Target: MFIVVYHYKVPPEKAREYVLLERRAMEICLEHGCLGIELYRDAEDPSHWMEIERFRDEEHYLKVREAVEGDERMKRLYEEFANLIDVERCEAEKRIYLRML

Starting binder: MFDLVIGAKEDEEGNYKIVILHIDEDNPILNKYISDKAYSKEEAERIAKKFQEKVEEAKKKLTMEELKELLSKAIEEVEAE

This is the structural model for those sequences.
Amino acid sequence: MFIVVYHYKVPPEKAREYVLLERRAMEICLEHGCLGIELYRDAEDPSHWMEIERFRDEEHYLKVREAVEGDERMKRLYEEFANLIDVERCEAEKRIYLRML
Amino acid sequence: MFDLVIGAKEDEEGNYKIVILHIDEDNPILNKYISDKAYSKEEAERIAKKFQEKVEEAKKKLTMEELKELLSKAIEEVEAE
């Protein structure tokens, strides 16, 4: 099991719009073989989000990512995302974890 | 969340700046770029389209510096039109 974890900020007033956009992105990822995607918001800081994407291994992850990046439907989602967020205040971190148990 | 976002963002004057948001395994903190110059809506759309085409033609993972270089070329092509 190979997981990709994102931590990032979304303005709390945009949370509903972001969830709707993310659901459409998640559907595309799952169609290309992603094993599962989970989206969480911090219990104390409503601007802080965590997203977990699951893959079998690195090779699987790279294959799915390439397919999603080449999917024409993603172009509209990128445009919607750029218009939804405050680009200057956008913060994100990406980390990869390997299952040890 | 998206590892690469290419878009245009309207400023307060009704013009558009080109935006690149980029994160990857080698650069785990989001990199952000907003163009210095703003363009008309039509110019920004043409620039973004040419830029996206150049990114797709590269067929490899690009650094932010490489992305900015491709953006500069896309701008030159639109301005030469």
């Amino acid at each position: 099991m190979f997981i990709v974890v994102y931590h990032y900020k979304v303005p709390p007033e945009k949370a509903r719009e972001y969830v709707l956009l993310e659901r459409r992105a998640m559907e595309i990822c799952l169609e290309h073989g992603c094993l599962g995607i989970e989206l969480y918001r911090d219990a104390e800081d409503p601007s802080h989000w965590m997203e977990i994407e699951r893959f079998r291994d690195e090779e699987h992850y790279l294959k799915v990512r390439e397919a999603v990046e080449g999917d024409e439907r993603m172009k509209r989602l990128y445009e919607e995302f750029a218009n939804l967020i405050d680009v200057e205040r956008c913060e994100a971190e990406k980390r990869i974890y390997l299952r040890m148990l | 969340m998206f590892d690469l976002v290419i878009g245009a963002k309207e400023d307060e004057e009704g013009n558009y700046k080109i935006v690149i948001l980029h994160i990857d395994e080698d650069n785990p903190i989001l990199n952000k770029y907003i163009s210095d110059k703003a363009y008309s809506k039509e110019e920004a759309e043409r620039i973004a389209k040419k830029f996206q085409e150049k990114v797709e033609e590269a067929k490899k993972k690009l650094t932010m510096e490489e992305l900015k270089e491709l953006l500069s070329k896309a701008i030159e092509e639109v301005e030469a039109e």

The target is an ABM domain-containing protein from a Candidatus Bathyarchaeota archaeon, and the binder is an 81-residue miniprotein. On the target, the site includes a hydrophobic patch (L21, A25, M74, Y78, F81), strand residues Y6 and Y8, an exposed stretch from V87 to K94, and charges such as R65, E69 and K75. All structures and binding effects here are computed, not measured in a lab. Mutated positions always belong to the binder.

The first mutant has D to Y at position 3 and K to F at 9. D3 hydrogen-bonds to target Y6 and pairs with K94, while K9 hydrogen-bonds to the target backbone at A82 and I85. For binding, the pair is predicted to be strongly detrimental. No reliable pose emerges, plausibly because aromatic rings cannot replace those charged groups.

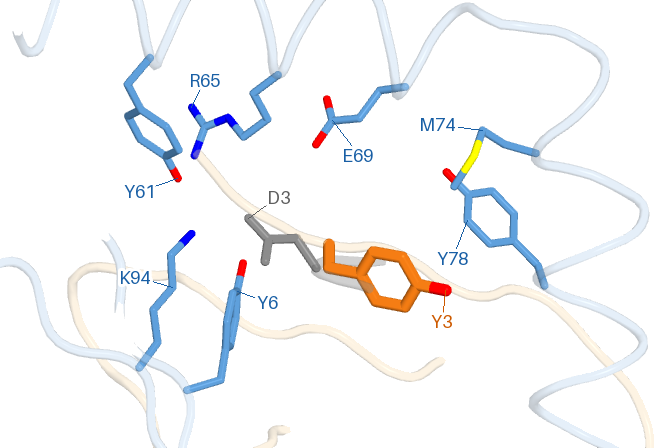
D3Y overlaid on the starting pose near target Y6 and K94, with the old side chain gray, the new one orange and target residues blue. Throughout, dashed lines are the polar contacts of just the one model drawn; the text follows the consensus of the predictions, so the two can differ.

Next come E to D at position 25 and L to P at 30. E25 forms salt bridges with target R65 and K94; L30 rests on C90 and A92 and pairs with the A92 backbone. This binder is predicted to be looser than the current lead, still the starting design. Its placement is uncertain. Aspartate has less reach, and proline lacks the backbone NH for strand pairing, so either could be responsible.

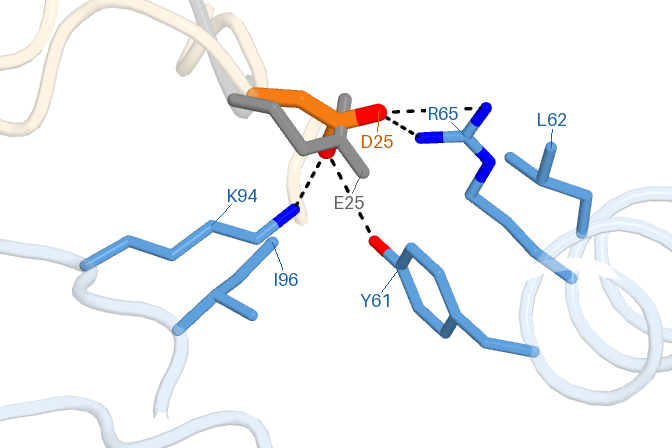
E25D with target Y61, R65 and K94.

Now take M to W at position 1 and L to Y at 4. M1 lies against target Y6 and Y8, its backbone bonding to Y18, E22 and E51, while L4 only grazes Y78. The predicted outcome is a steep decline, with no dependable pose. Tryptophan may be too bulky here, though the tyrosine could also contribute.

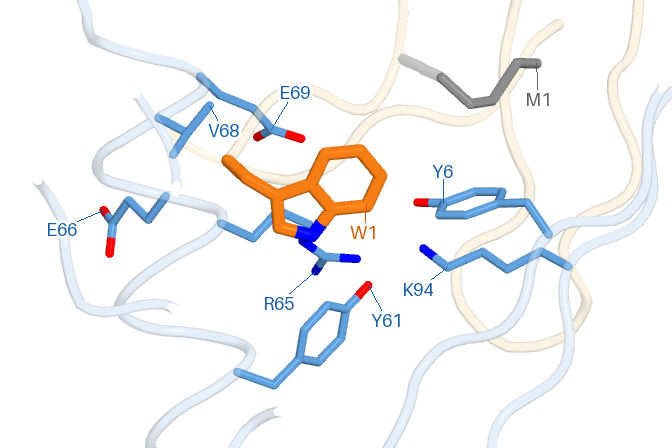
M1W overlaid on the lead's pose, with target Y6, Y61 and R65.

The next mutant has P to G at position 28 and I to R at 34. P28 makes a backbone hydrogen bond with target K94, and I34 sits against V87 and E88. The pair is predicted to benefit binding and becomes the current lead. G28 keeps the backbone bond, and R34 forms a salt bridge with E88. Elsewhere, binder M1 gains target F81 and I23 gains Y6, while E25 loses Y61. The new charge pair may help, but its effect cannot be separated from the glycine's.

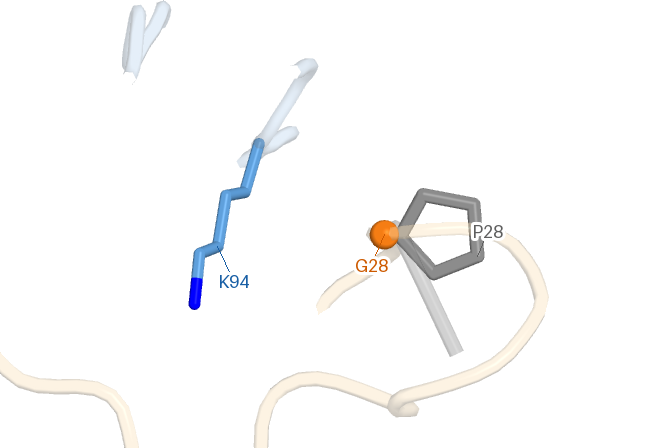
P28G beside target K94.

Then come M to G at position 1 and K to Y at 49. M1 touches target Y6, Y8 and F81, whereas K49 has no stable partner. Binding is expected to be much looser than the lead's, and no trustworthy pose appears. Losing methionine's fit among the aromatic rings is the likelier cause.

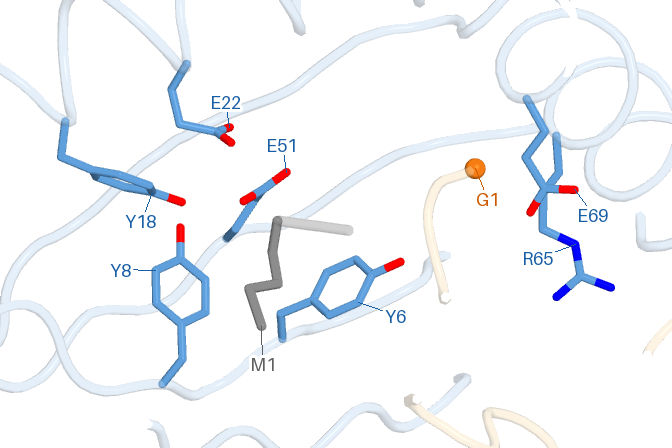
M1G overlaid on the lead's pose, with target Y6, Y8, E22 and E51.

Consider N to A at position 27 and E to L at 56. N27 brushes target K94, and E56 pairs with K75. The modelled result is a decline in binding. A27 has no lasting contact and L56 only skims E69 and G70, although binder E25 picks up a salt bridge to K94. Losing polar groups at the rim may cost something, but neither mutation is isolated.

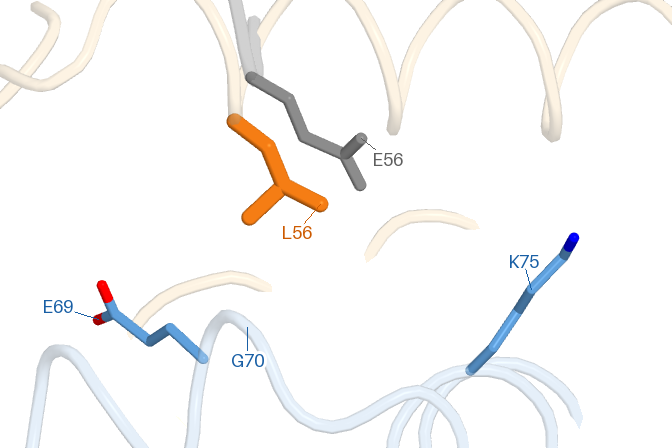
E56L with target E69, G70 and K75.

Another mutant combines M to G at position 1 with R to K at 46. M1 has its aromatic contacts, and R46 has no regular target partner. For binding, this is predicted to be very harmful, again leaving the pose unresolved. The same result alongside a different, conservative mutation points toward the missing methionine side chain.

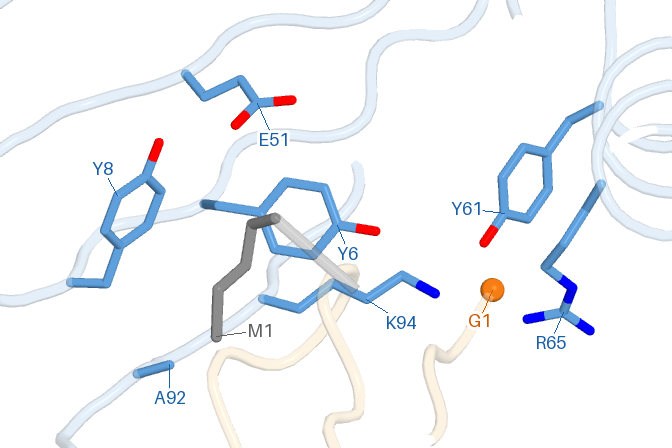
M1G overlaid on the lead's pose, with target Y6, Y8 and E51.

Next are F to A at position 2 and L to Y at 21. F2 nestles among target L21, A25, M74, Y78 and F81, and the binder's own L21 also meets F81. The mutant is predicted to bind far more loosely than the lead and has no convincing pose. Alanine probably leaves a cavity, and tyrosine may crowd F81.

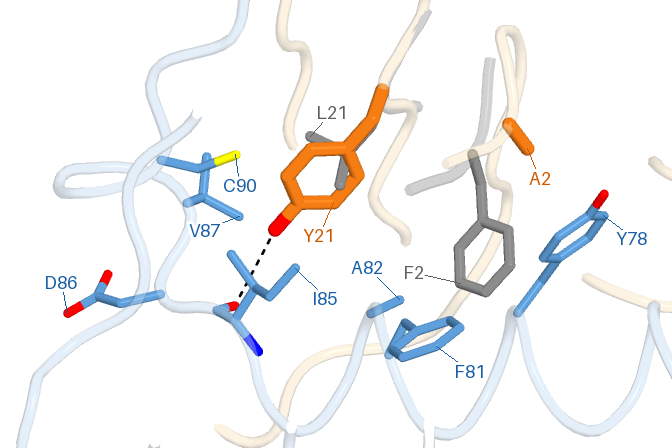
F2A and L21Y with target Y78, F81 and V87.

Now the binder gets N to Q at position 31 and K to P at 61. N31 has no consistent target contact; K61 pairs with target E69 but sits near the like-charged R65. Predicted binding is essentially unchanged, so the lead stays. Q31 remains unengaged and P61 just grazes R65. Losing an attraction and a repulsion together may roughly cancel out.

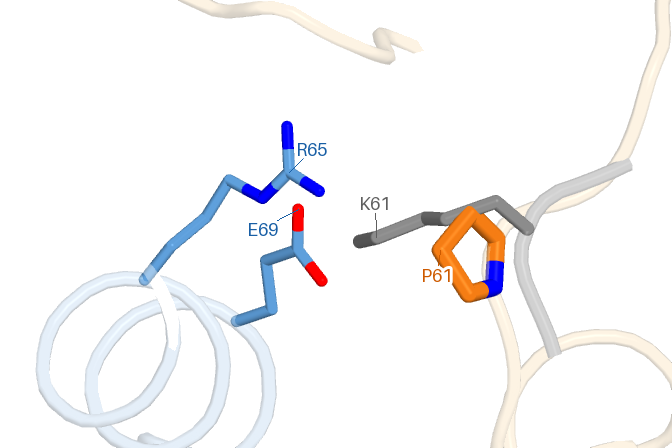
K61P with target R65 and E69.

The following mutant has F to L at position 2 and E to D at 56. F2 fills the hydrophobic patch, and E56 pairs with target K75. The combination is predicted to be detrimental. D56 keeps the salt bridge, but L2 reaches only Y78 and F81. Binder M1 also shifts from target Y6, Y8 and E22 toward E53 and F55. Leucine seems too small to hold this end in place.

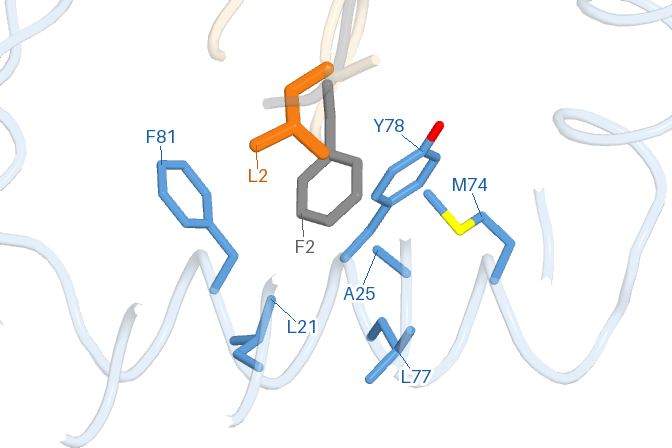
F2L with target L21, A25, M74, Y78 and F81.

Then come L to R at position 30 and K to M at 32. L30 lies along target C90 to A92, and K32 hydrogen-bonds to the backbone of E88 and C90. Expected binding falls far below the lead's, with no settled pose. Arginine may suit the leucine's snug spot poorly, and methionine cannot donate lysine's side-chain hydrogen bonds.

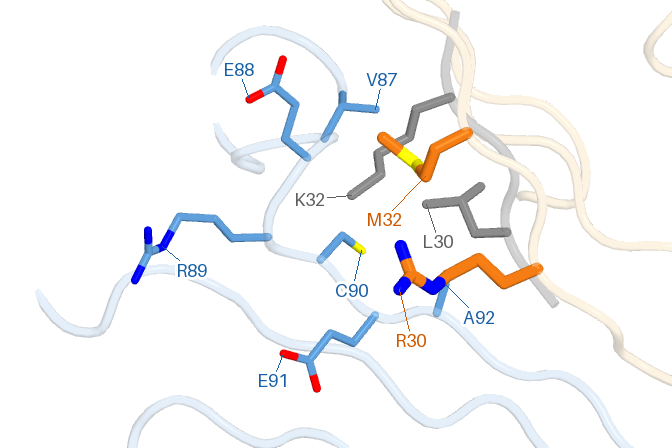
L30R and K32M along target V87 to A92.

Next, take N to K at position 15 and K to R at 61. N15 has no steady partner, while K61 sits by target E69 and R65. The computed outcome is improved binding, and this becomes the current lead. K15 stays unengaged. R61 keeps the E69 salt bridge and lies against R65, despite like charges there and at K94. Arginine's flat guanidinium group may add useful contact, though K15 could contribute indirectly.

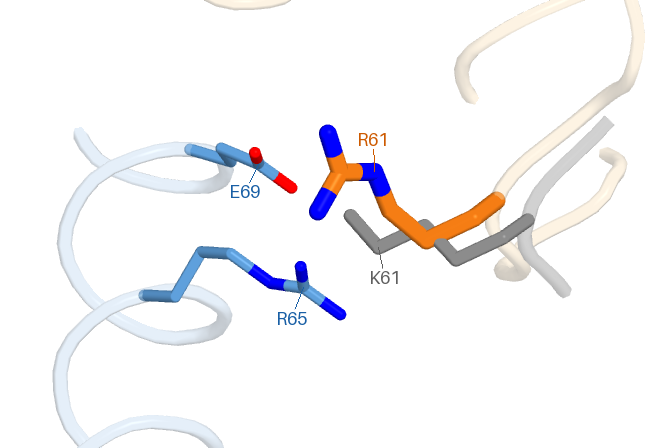
K61R with target R65 and E69.

Another mutant has G to A at position 7 and D to K at 26, neither of which normally touches the target. The pair is predicted to be beneficial and takes over as the lead. A7 lightly meets target Y78, E79 and A82, while K26 has no stable contact. Binder V5 regains target Y78, D3 regains R65, and K9 settles against A82. Alanine may steady the strand and fill a small gap, but the lysine may share the credit.

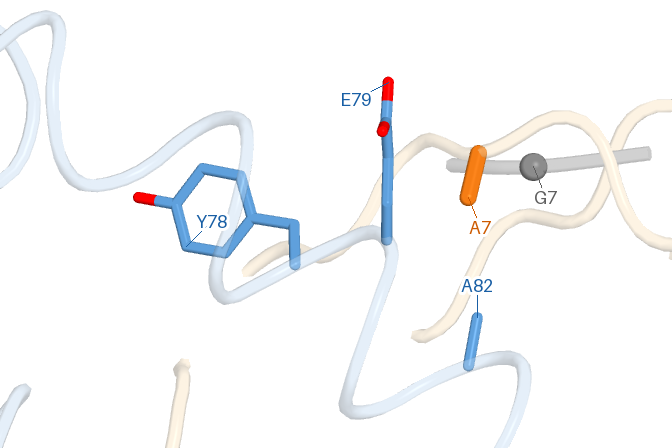
G7A with target Y78, E79 and A82.

Now come A to P at position 8 and E to Q at 45, both without persistent target contacts. The binder is predicted to be much looser than the lead, and its pose is undetermined. Contacts do not explain this; proline may distort the strand carrying V5 and K9.

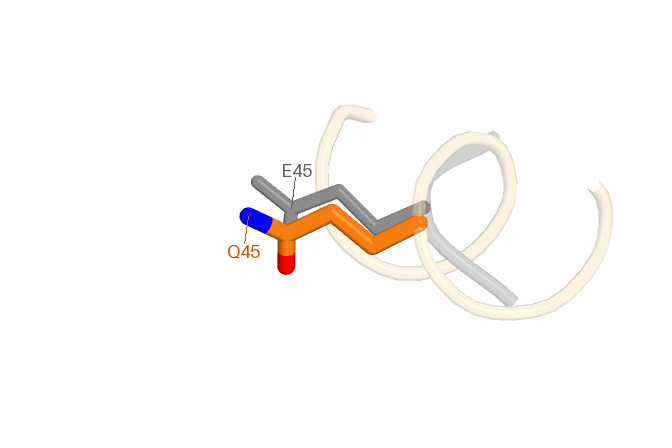
E45Q overlaid on the lead's pose, with no target residue close enough to draw.

Consider E to K at both position 10 and position 56. E10 has no fixed partner, and E56 now sits near the like-charged target E72. The predicted outcome is no real change, so the lead stays. K10 brushes target N83, and K56 brushes E72. Such light contacts suggest that an acid at 56 is not essential.

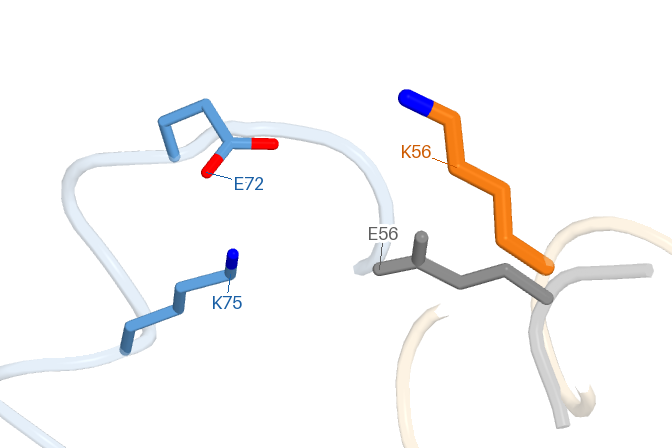
E56K with target E72 and K75.

Then take A to P at position 8 with I to K at 29. A8 has no steady target contact, and I29 just grazes target A92. The pair is predicted to be severely detrimental, with no credible pose. The repeat makes proline in the strand the main suspect, without clearing K29.

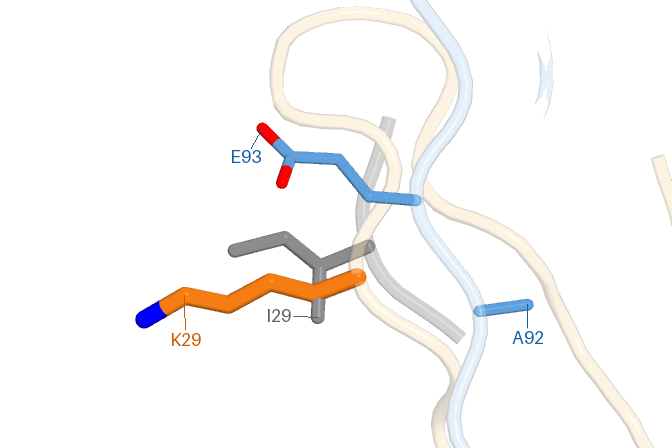
I29K overlaid on the lead's pose, with target A92 and E93.

The best design overall carries G7A, N15K, D26K, P28G, I34R and K61R. It is predicted to bind far better than the start, with a confidently modelled interface.

Final binder: MFDLVIAAKEDEEGKYKIVILHIDEKNGILNKYRSDKAYSKEEAERIAKKFQEKVEEAKKRLTMEELKELLSKAIEEVEAE

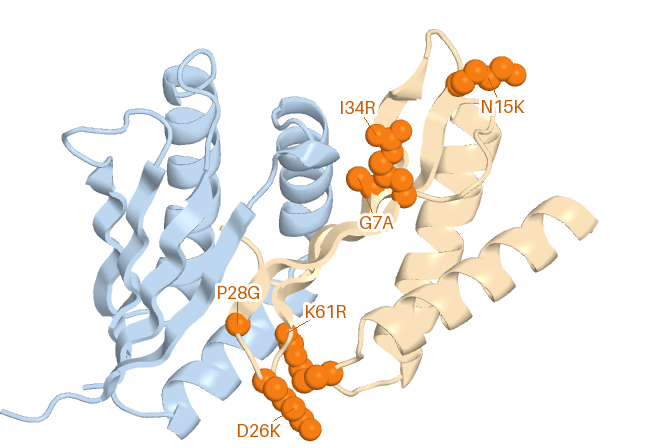
The final complex, target pale blue and binder pale orange, with side chains that differ from the start as orange spheres.

For this target, the predictions favor methionine at binder position 1 against target Y6, Y8 and F81, and phenylalanine at 2 filling the hydrophobic patch, with V5 and L21 alongside. They favor keeping acids at 3 and 25 facing target R65 and K94, and lysines at 9 and 32 bonding to the target backbone. Binder G28 and L30 supply backbone pairing with target K94 and A92. Arginines at 34 and 61, facing target E88 and E69, and alanine at 7 all belong to favored pairs, though none is tested alone.

The predictions argue against glycine or tryptophan at 1, smaller side chains at 2, proline at strand positions 8 and 30, and hydrophobic replacements for the lysines at 9 and 32.